A helical minibinder against RecX

The starting design is an 88-residue minibinder that lays its second and third helices against RecX, a regulatory protein from Magnetococcales. Structures and outcomes here are computed, not measured, so each statement about binding is a prediction from a modelled interface.

Target: MDAEALPPVLLQEADRPAYEQAIRWLARRPYSVWELQQRLLQGAVSQEQCQRVCARCQELGYLDDAAFALSRARYRLHHGGYGPRWVTAELRALHVGAEEIRCALTELLAEEDVLALARKALHKRFGAVDNGASAENMRDRQQKKRHYAFLARRGFDDEVIWQLIR

Starting design: MEKPKKLIELLKESAKKVIKKIKKFEDEDEAEEYLDKIDEIFFDILEKILEEVDENSELGEKAIDAFEYFEEGTLRAAQEFYEEKEEE

Backbone model:
Amino acid sequence: MDAEALPPVLLQEADRPAYEQAIRWLARRPYSVWELQQRLLQGAVSQEQCQRVCARCQELGYLDDAAFALSRARYRLHHGGYGPRWVTAELRALHVGAEEIRCALTELLAEEDVLALARKALHKRFGAVDNGASAENMRDRQQKKRHYAFLARRGFDDEVIWQLIR
Amino acid sequence: MEKPKKLIELLKESAKKVIKKIKKFEDEDEAEEYLDKIDEIFFDILEKILEEVDENSELGEKAIDAFEYFEEGTLRAAQEFYEEKEEE
Repeated sequence: MDAEALPPVLLQEADRPAYEQAIRWLARRPYSVWELQQRLLQGAVSQEQCQRVCARCQELGYLDDAAFALSRARYRLHHGGYGPRWVTAELRALHVGAEEIRCALTELLAEEDVLALARKALHKRFGAVDNGASAENMRDRQQKKRHYAFLARRGFDDEVIWQLIR
Repeated sequence: MEKPKKLIELLKESAKKVIKKIKKFEDEDEAEEYLDKIDEIFFDILEKILEEVDENSELGEKAIDAFEYFEEGTLRAAQEFYEEKEEE
């Protein structure tokens, strides 16, 4: 076991303040690996120290981009009213890898009712009573354009949107 | 009739400014909240114009076109968030 296992990441004594700071930040919310690296490097932390601290946090399970991707995607879909495309772009901006994003979205879309989530977002923004009853008058036609633009901006696919505003 | 024509021009010019502003937001979440508010104002203005102007008239069609320019322009600007991340 010991001879065949990779050695754990060894922190140097000089790394202790950076490691303790990283743990305090991670206790408040999850980070992507890239996010934590950027925040550490804004301080007086060298590249080598940053790499050791982040690698140690990854060993301990405090940093995990796959878990981060899934957690962030669930939160945005359920609490923000954002669709899969919006969340994908956010995760890429946080430098989560393409494989982790694909896996998270595949799992999420298999378990979530995206149509129901889009409908909830639409109703929260516009209310059910304010939706037009007929597509014949100008007000109702323009309202449907507003609904479409809103859902599209929030990252829902056209297939989902058209099922809601047909 | 002078008043609705000026409102239509103001609507179009304001739409151009909003489109430029949303491209400069650093927080996409804040940009979406901003757009939700402005969309309501623009729709209210369109409705007020059409209280005085027949929607099927030339001036009514210009009012509707100005509103649609706003909707399509802000949608495209917001979608740049996805396109930049999907490409290079």

The binder's Asp29, Glu32, Asp36, Asp39 and Glu40 face RecX's Arg76, Arg125, Arg146, Arg153 and Arg154. At one end, the binder's Phe81 and Tyr82 rest on RecX's Trp86 and Ala89; at the other, its Leu50 and Ile64 meet RecX's Met138. All edits are to the binder, each mutant being built on and compared with the template, the best design so far.

1. Aspartate 29 to arginine, aspartate 36 to glutamine, leucine 75 to valine and tyrosine 82 to glycine give a mutant predicted to bind much more weakly. It has no reliable placement. Arg29 puts a positive charge where aspartate paired with RecX's Arg76, and glycine removes the ring that covered RecX's Trp86; either could contribute.

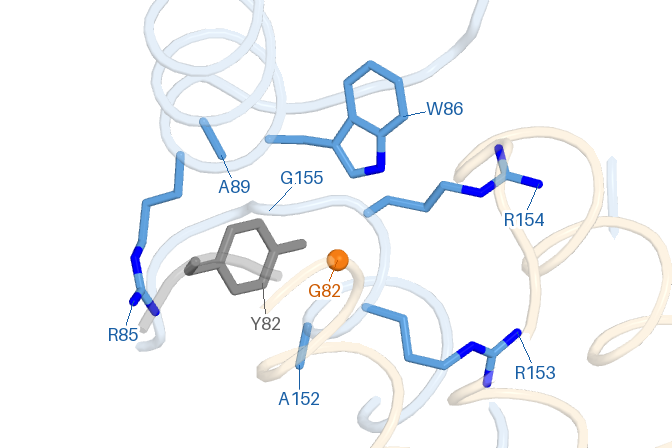
Tyrosine 82 to glycine, overlaid on the template's pose near RecX's Arg85, Trp86 and Ala89, with the old side chain gray, the new orange and target residues blue. These views use one predicted model apiece and draw its polar contacts as dashes; only those that persist from model to model count as bonds in the text.

2. With glutamate 32 to methionine, aspartate 39 to asparagine, tyrosine 82 to phenylalanine and lysine 85 to leucine, predicted binding is far weaker. The pose is uncertain. Gone are the acids that paired with RecX's Arg153, Arg154, Arg125 and Arg146, so lost charge pairing is a plausible cause.

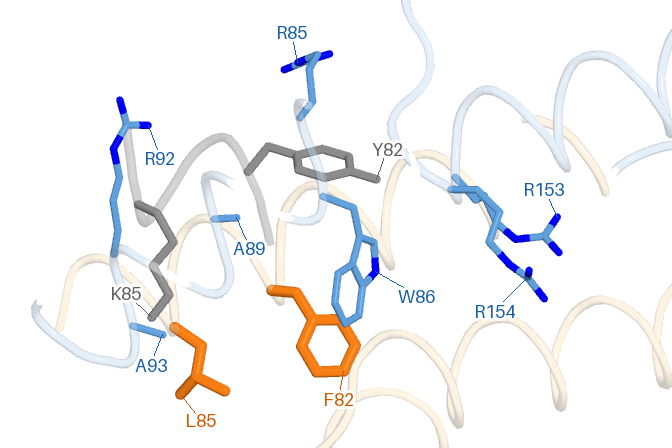
Tyrosine 82 to phenylalanine and lysine 85 to leucine, overlaid near RecX's Trp86, Ala89 and Ala93.

3. Leucine 35 to isoleucine, glutamate 40 to isoleucine, glutamate 68 to phenylalanine and lysine 85 to leucine are predicted to make binding much weaker. No convincing complex forms. The glutamates made salt bridges to RecX's Arg125, Arg146 and Lys145, which hydrocarbon side chains cannot replace.

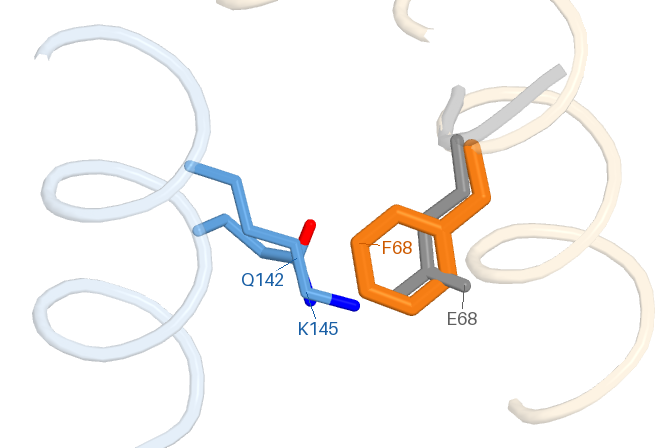
Glutamate 68 to phenylalanine, overlaid beside RecX's Gln142 and Lys145.

4. Next come glutamate 32 to arginine, glutamate 68 to aspartate and glutamate 86 to aspartate, predicted to bind far more weakly. Docking is unresolved. Arg32 may repel RecX's Arg153 and Arg154, while the shorter acids may fall short of RecX's Lys145 and Arg85.

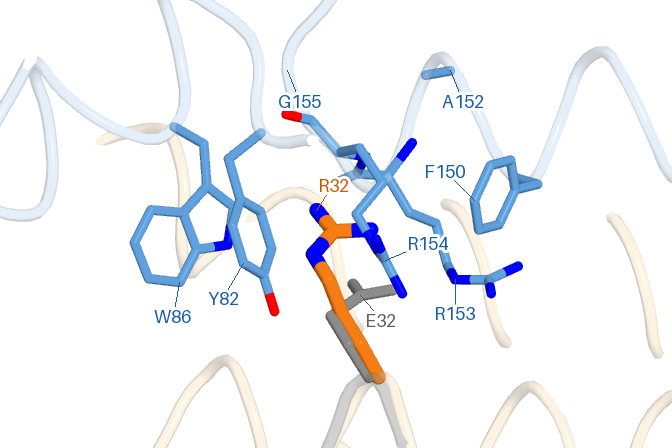
Glutamate 32 to arginine, overlaid near RecX's Arg153 and Arg154.

5. The mutant with glutamate 32 to asparagine, leucine 46 to tyrosine and leucine 75 to tryptophan is predicted to bind more weakly. Tyr46 gains a hydrogen bond to RecX's Gln142. But Asn32 gives up the salt bridges to RecX's Arg153 and Arg154, and Trp75 loses touch with RecX's Tyr148 and Arg153, which perhaps outweighs the gain.

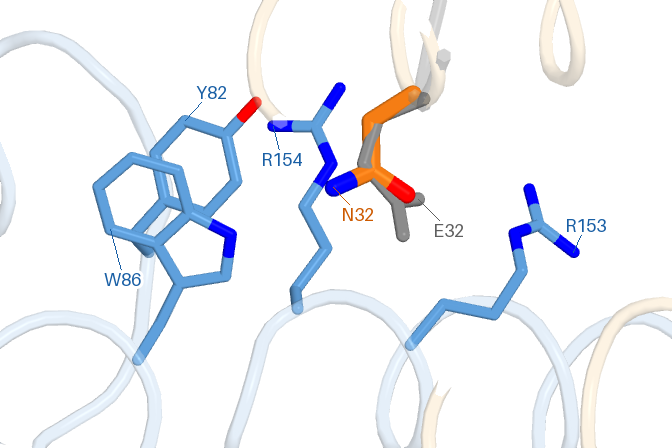
Glutamate 32 to asparagine, with RecX's Tyr82, Arg153 and Arg154.

6. Aspartate 36 to tryptophan with phenylalanine 81 to valine is predicted to bind much more weakly. The model cannot place it with confidence. Tryptophan may crowd the space where aspartate met RecX's Arg125, Arg153 and Arg154, and valine offers RecX's Trp86 less surface.

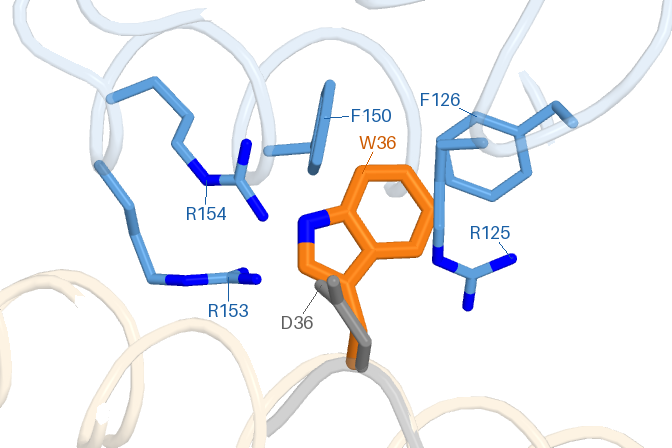
Aspartate 36 to tryptophan, overlaid among RecX's Arg125, Phe150 and Arg153.

7. After aspartate 36 to glutamate, glutamate 71 to glutamine, lysine 85 to glutamate and glutamate 86 to arginine, predicted binding falls sharply. No dependable pose emerges. Position 36 keeps its charge but lengthens, position 71 loses its charge beside RecX's Arg146, and Arg86 may repel RecX's Arg85.

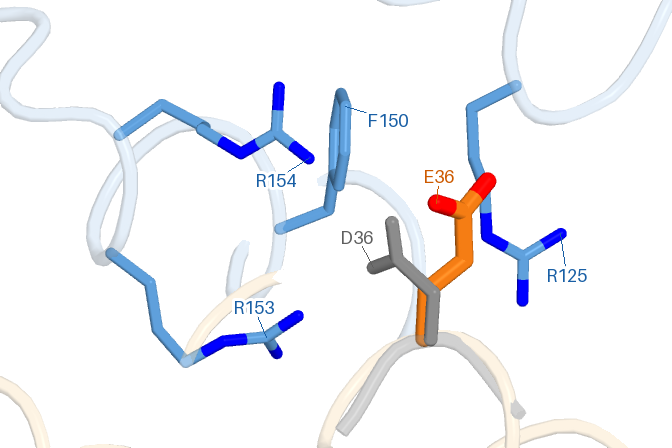
Aspartate 36 to glutamate, overlaid near RecX's Arg125, Arg153 and Arg154.

8. Aspartate 29 to glutamate with leucine 75 to valine is predicted to bind more tightly. Glu29 keeps the salt bridge to RecX's Arg76, and trades a hydrogen bond to RecX's Tyr82 for contact with its Trp86. Val75 sits against RecX's Ala149 and Ala152 and leaves its Arg153, which now bonds to the binder's Glu71 and Thr74. The smaller residue may make room for that arrangement. Both edits enter the template.

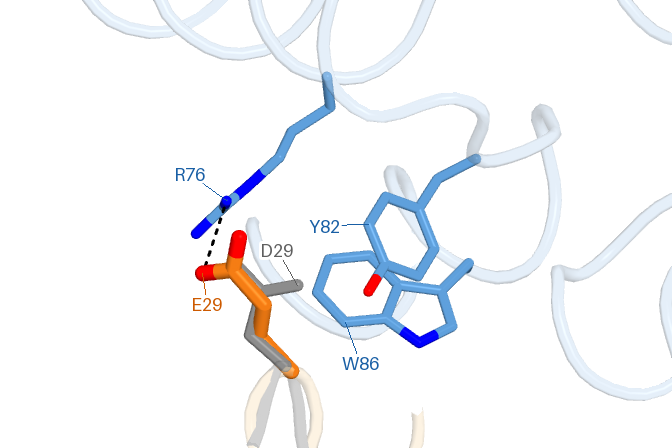
Aspartate 29 to glutamate, with RecX's Arg76, Tyr82 and Trp86.

9. Combining glutamate 55 to asparagine with tyrosine 82 to valine yields a mutant predicted to bind more weakly. Asn55 loses a salt bridge to RecX's Arg141. The tyrosine spanned RecX's Arg85, Trp86, Ala89 and Gly155 and hydrogen-bonded to the target backbone; valine reaches only that alanine, so it is probably too short.

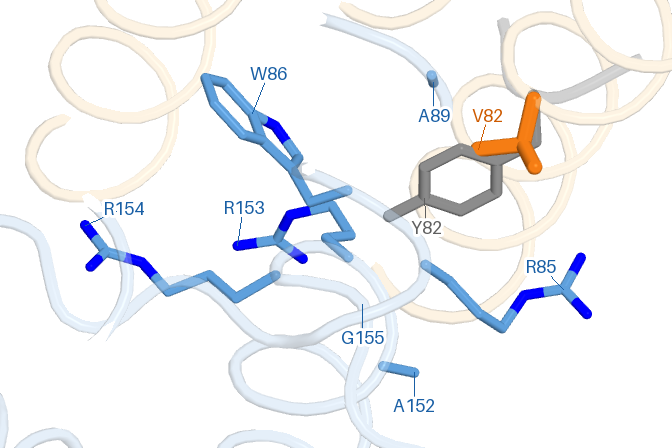
Tyrosine 82 to valine, with RecX's Arg85, Trp86, Ala89 and Gly155.

10. For glutamate 32 to aspartate, aspartate 36 to asparagine and tyrosine 82 to methionine, the prediction is tighter binding. Asp32 moves its salt bridge from RecX's Arg153 to Arg154. Asn36 loses its charge pairing but keeps the backbone hydrogen bond with RecX's Arg125. Met82 covers the same patch as tyrosine without the hydrogen bonds, suggesting that coverage matters more. The contacts do not readily explain the gain. All three edits carry forward.

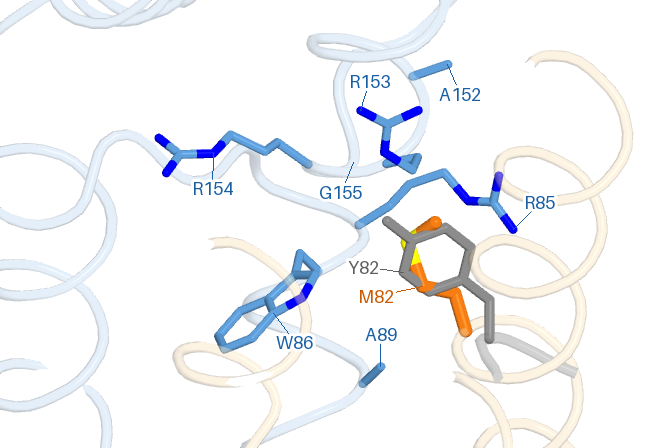
Tyrosine 82 to methionine, with RecX's Arg85, Trp86, Ala89 and Gly155.

11. Glutamate 28 to tyrosine, asparagine 36 to tyrosine and aspartate 39 to methionine are predicted to weaken binding greatly. Its position on RecX is uncertain. Tyr36 may be too bulky beside RecX's Arg125, and Met39 cannot bridge RecX's Arg125 and Arg146 as aspartate did.

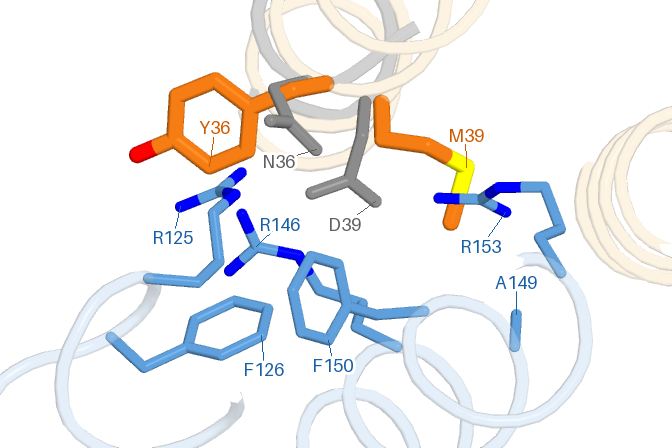
Asparagine 36 to tyrosine and aspartate 39 to methionine, overlaid near RecX's Arg125 and Arg146.

12. A mutant carrying aspartate 39 to alanine, glutamate 71 to arginine and alanine 78 to tyrosine is predicted to bind far more weakly. It finds no trustworthy fit. The acid at 39 disappears again, while Arg71 may repel, and Tyr78 crowd, RecX's Arg153.

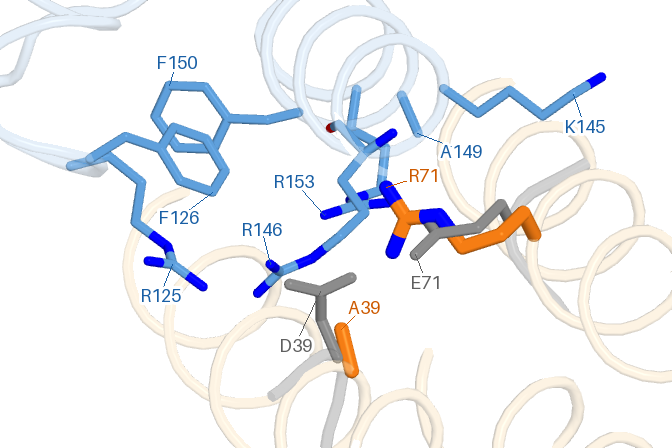
Glutamate 71 to arginine and aspartate 39 to alanine, overlaid near RecX's Arg125, Arg146 and Arg153.

13. Glutamate 28 to lysine with asparagine 36 to glycine is predicted to bind about as tightly as the template, which stays. Lys28 still leans on RecX's Trp86, and Gly36 keeps the backbone hydrogen bond with RecX's Arg125. Apparently position 28 needs no acid and position 36 can manage without a side chain.

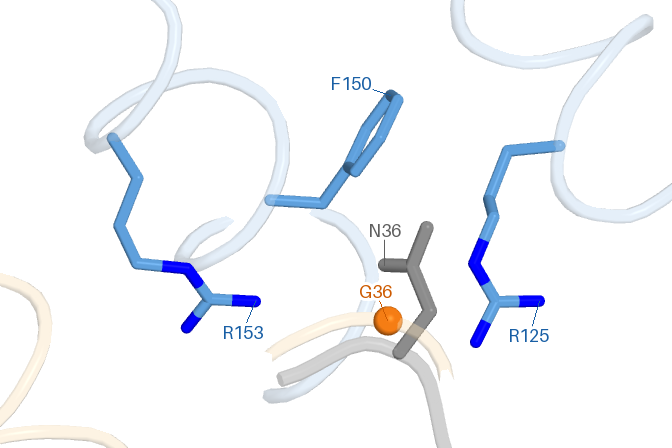
Asparagine 36 to glycine, with RecX's Arg125, Phe150 and Arg153.

14. With glutamate 28 to leucine, leucine 35 to alanine, phenylalanine 43 to asparagine and threonine 74 to serine, the mutant is predicted to bind more tightly. Leu28 extends its contact from RecX's Trp86 to Ala89 and Glu90. Ala35 nestles against RecX's Arg153, which leucine only grazed, and Ser74 preserves the hydrogen bond to that arginine. Asn43 exchanges broad ring contact for a hydrogen bond to RecX's Gln143, plausibly suiting this polar patch. The edits share the credit, and all join the template.

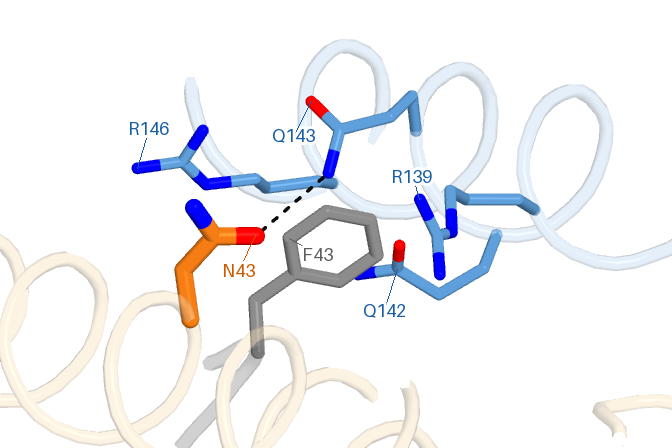
Phenylalanine 43 to asparagine, with RecX's Gln142, Gln143 and Arg146.

15. Glutamate 55 to arginine, phenylalanine 67 to tyrosine, glutamate 68 to aspartate and glutamate 86 to serine give much weaker predicted binding. The binder adopts another pose. Glu55 paired with RecX's Arg139, whereas Arg55 holds no lasting contact, perhaps through repulsion. Tyr67 shifts to RecX's Arg125, and Asp68 leaves RecX's Lys145 for Arg125 and Arg146.

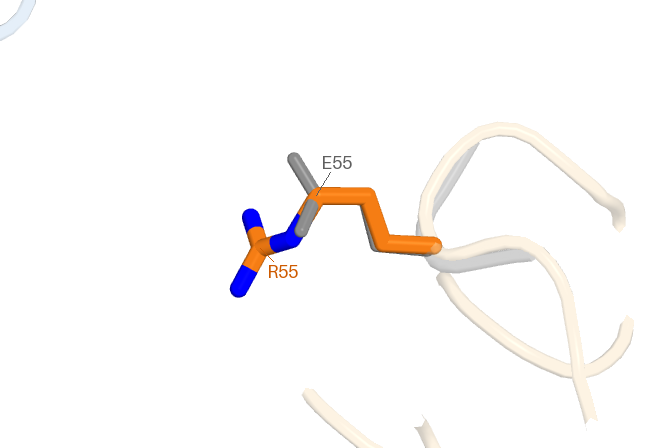
Glutamate 55 to arginine, with the old binder overlaid on the new pose and no target residue near enough to draw.

16. With glutamate 71 to aspartate, serine 74 to tyrosine and valine 75 to aspartate, predicted binding drops steeply. The pose is doubtful. The shorter acid and bulky ring may disrupt the bonds to RecX's Arg153, and Asp75 brings charge to RecX's nonpolar Ala149 and Ala152.

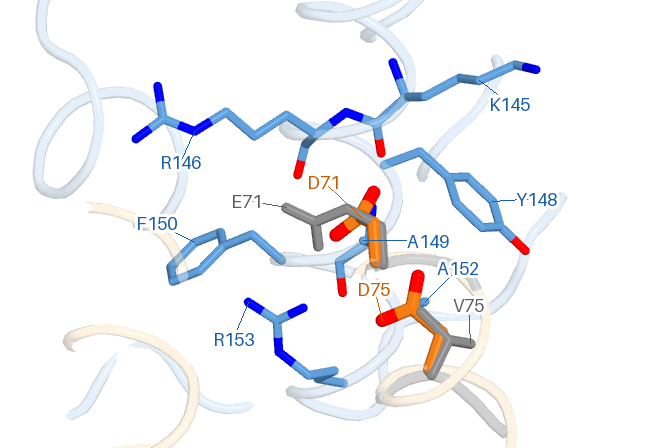
Glutamate 71 to aspartate and valine 75 to aspartate, overlaid near RecX's Ala149, Ala152 and Arg153.

17. Alanine 35 to arginine, asparagine 43 to histidine and glutamate 68 to glutamine are predicted to make binding far weaker. No clear arrangement appears. Arg35 would bring bulk and like charge to RecX's Arg153, His43 may disturb the bond to RecX's Gln143, and Gln68 cannot form the salt bridge to RecX's Lys145.

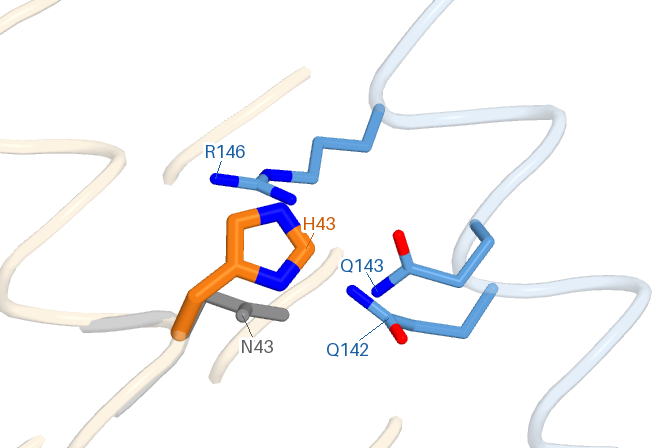
Asparagine 43 to histidine, overlaid beside RecX's Gln142, Gln143 and Arg146.

18. Aspartate 39 to leucine, leucine 46 to histidine and glutamate 68 to arginine make a mutant predicted to bind much more weakly. Its placement is unreliable. Leu39 leaves RecX's Arg125 and Arg146 without a shared partner, and Arg68 probably repels RecX's Lys145.

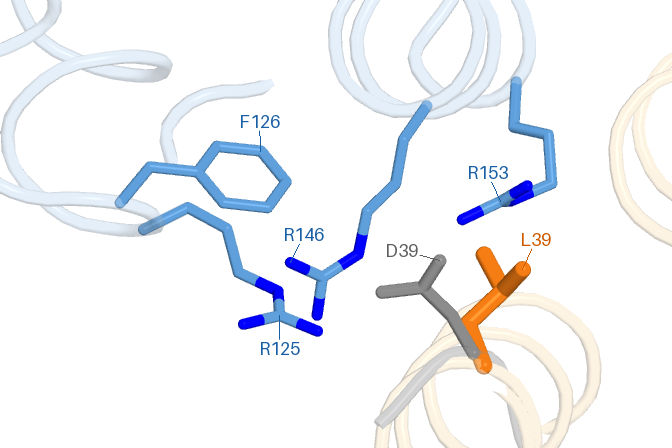
Aspartate 39 to leucine, overlaid near RecX's Arg125 and Arg146.

The best design is mutant 14, which also carries the edits of mutants 8 and 10. It is predicted to bind much more tightly than the start, with a confidently modelled interface.

Final design: MEKPKKLIELLKESAKKVIKKIKKFEDLEEADEYANKIDEIFNDILEKILEEVDENSELGEKAIDAFEYFEEGSVRAAQEFMEEKEEE

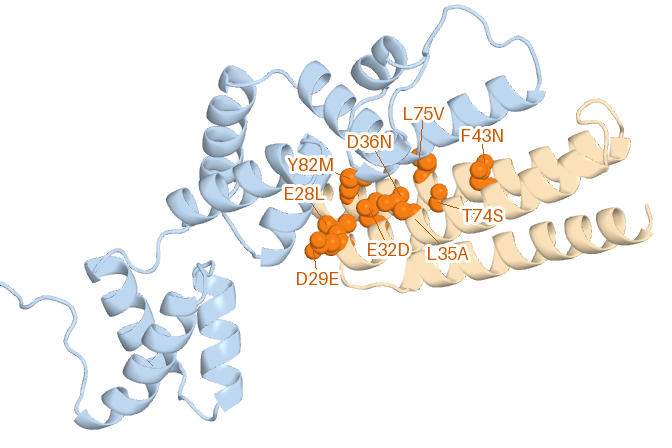
The final complex, RecX pale blue and the binder pale orange, with side chains that differ from the start as orange spheres.

So what does RecX want? The predictions favor binder acids facing its basic residues: Glu29 at Arg76, Asp32 at Arg154, Asp39 at Arg125 and Arg146, Glu55 at Arg139, Glu68 at Lys145 and Glu71 at Arg153. Every mutant altering 39, 68 or 71 is predicted to bind much more weakly, though always with other edits present.

Around RecX's Arg153, they favor small binder side chains: Ala35, Asn36, Ser74 and Ala78. They also favor the binder's Val75 against the target's alanines, a polar Asn43 by RecX's Gln143, and the nonpolar Leu28 and Met82 over RecX's Trp86 and Ala89. They argue against positive charges facing the target's arginines or Lys145, large rings at binder positions 36, 74 and 78, and a short side chain at 82.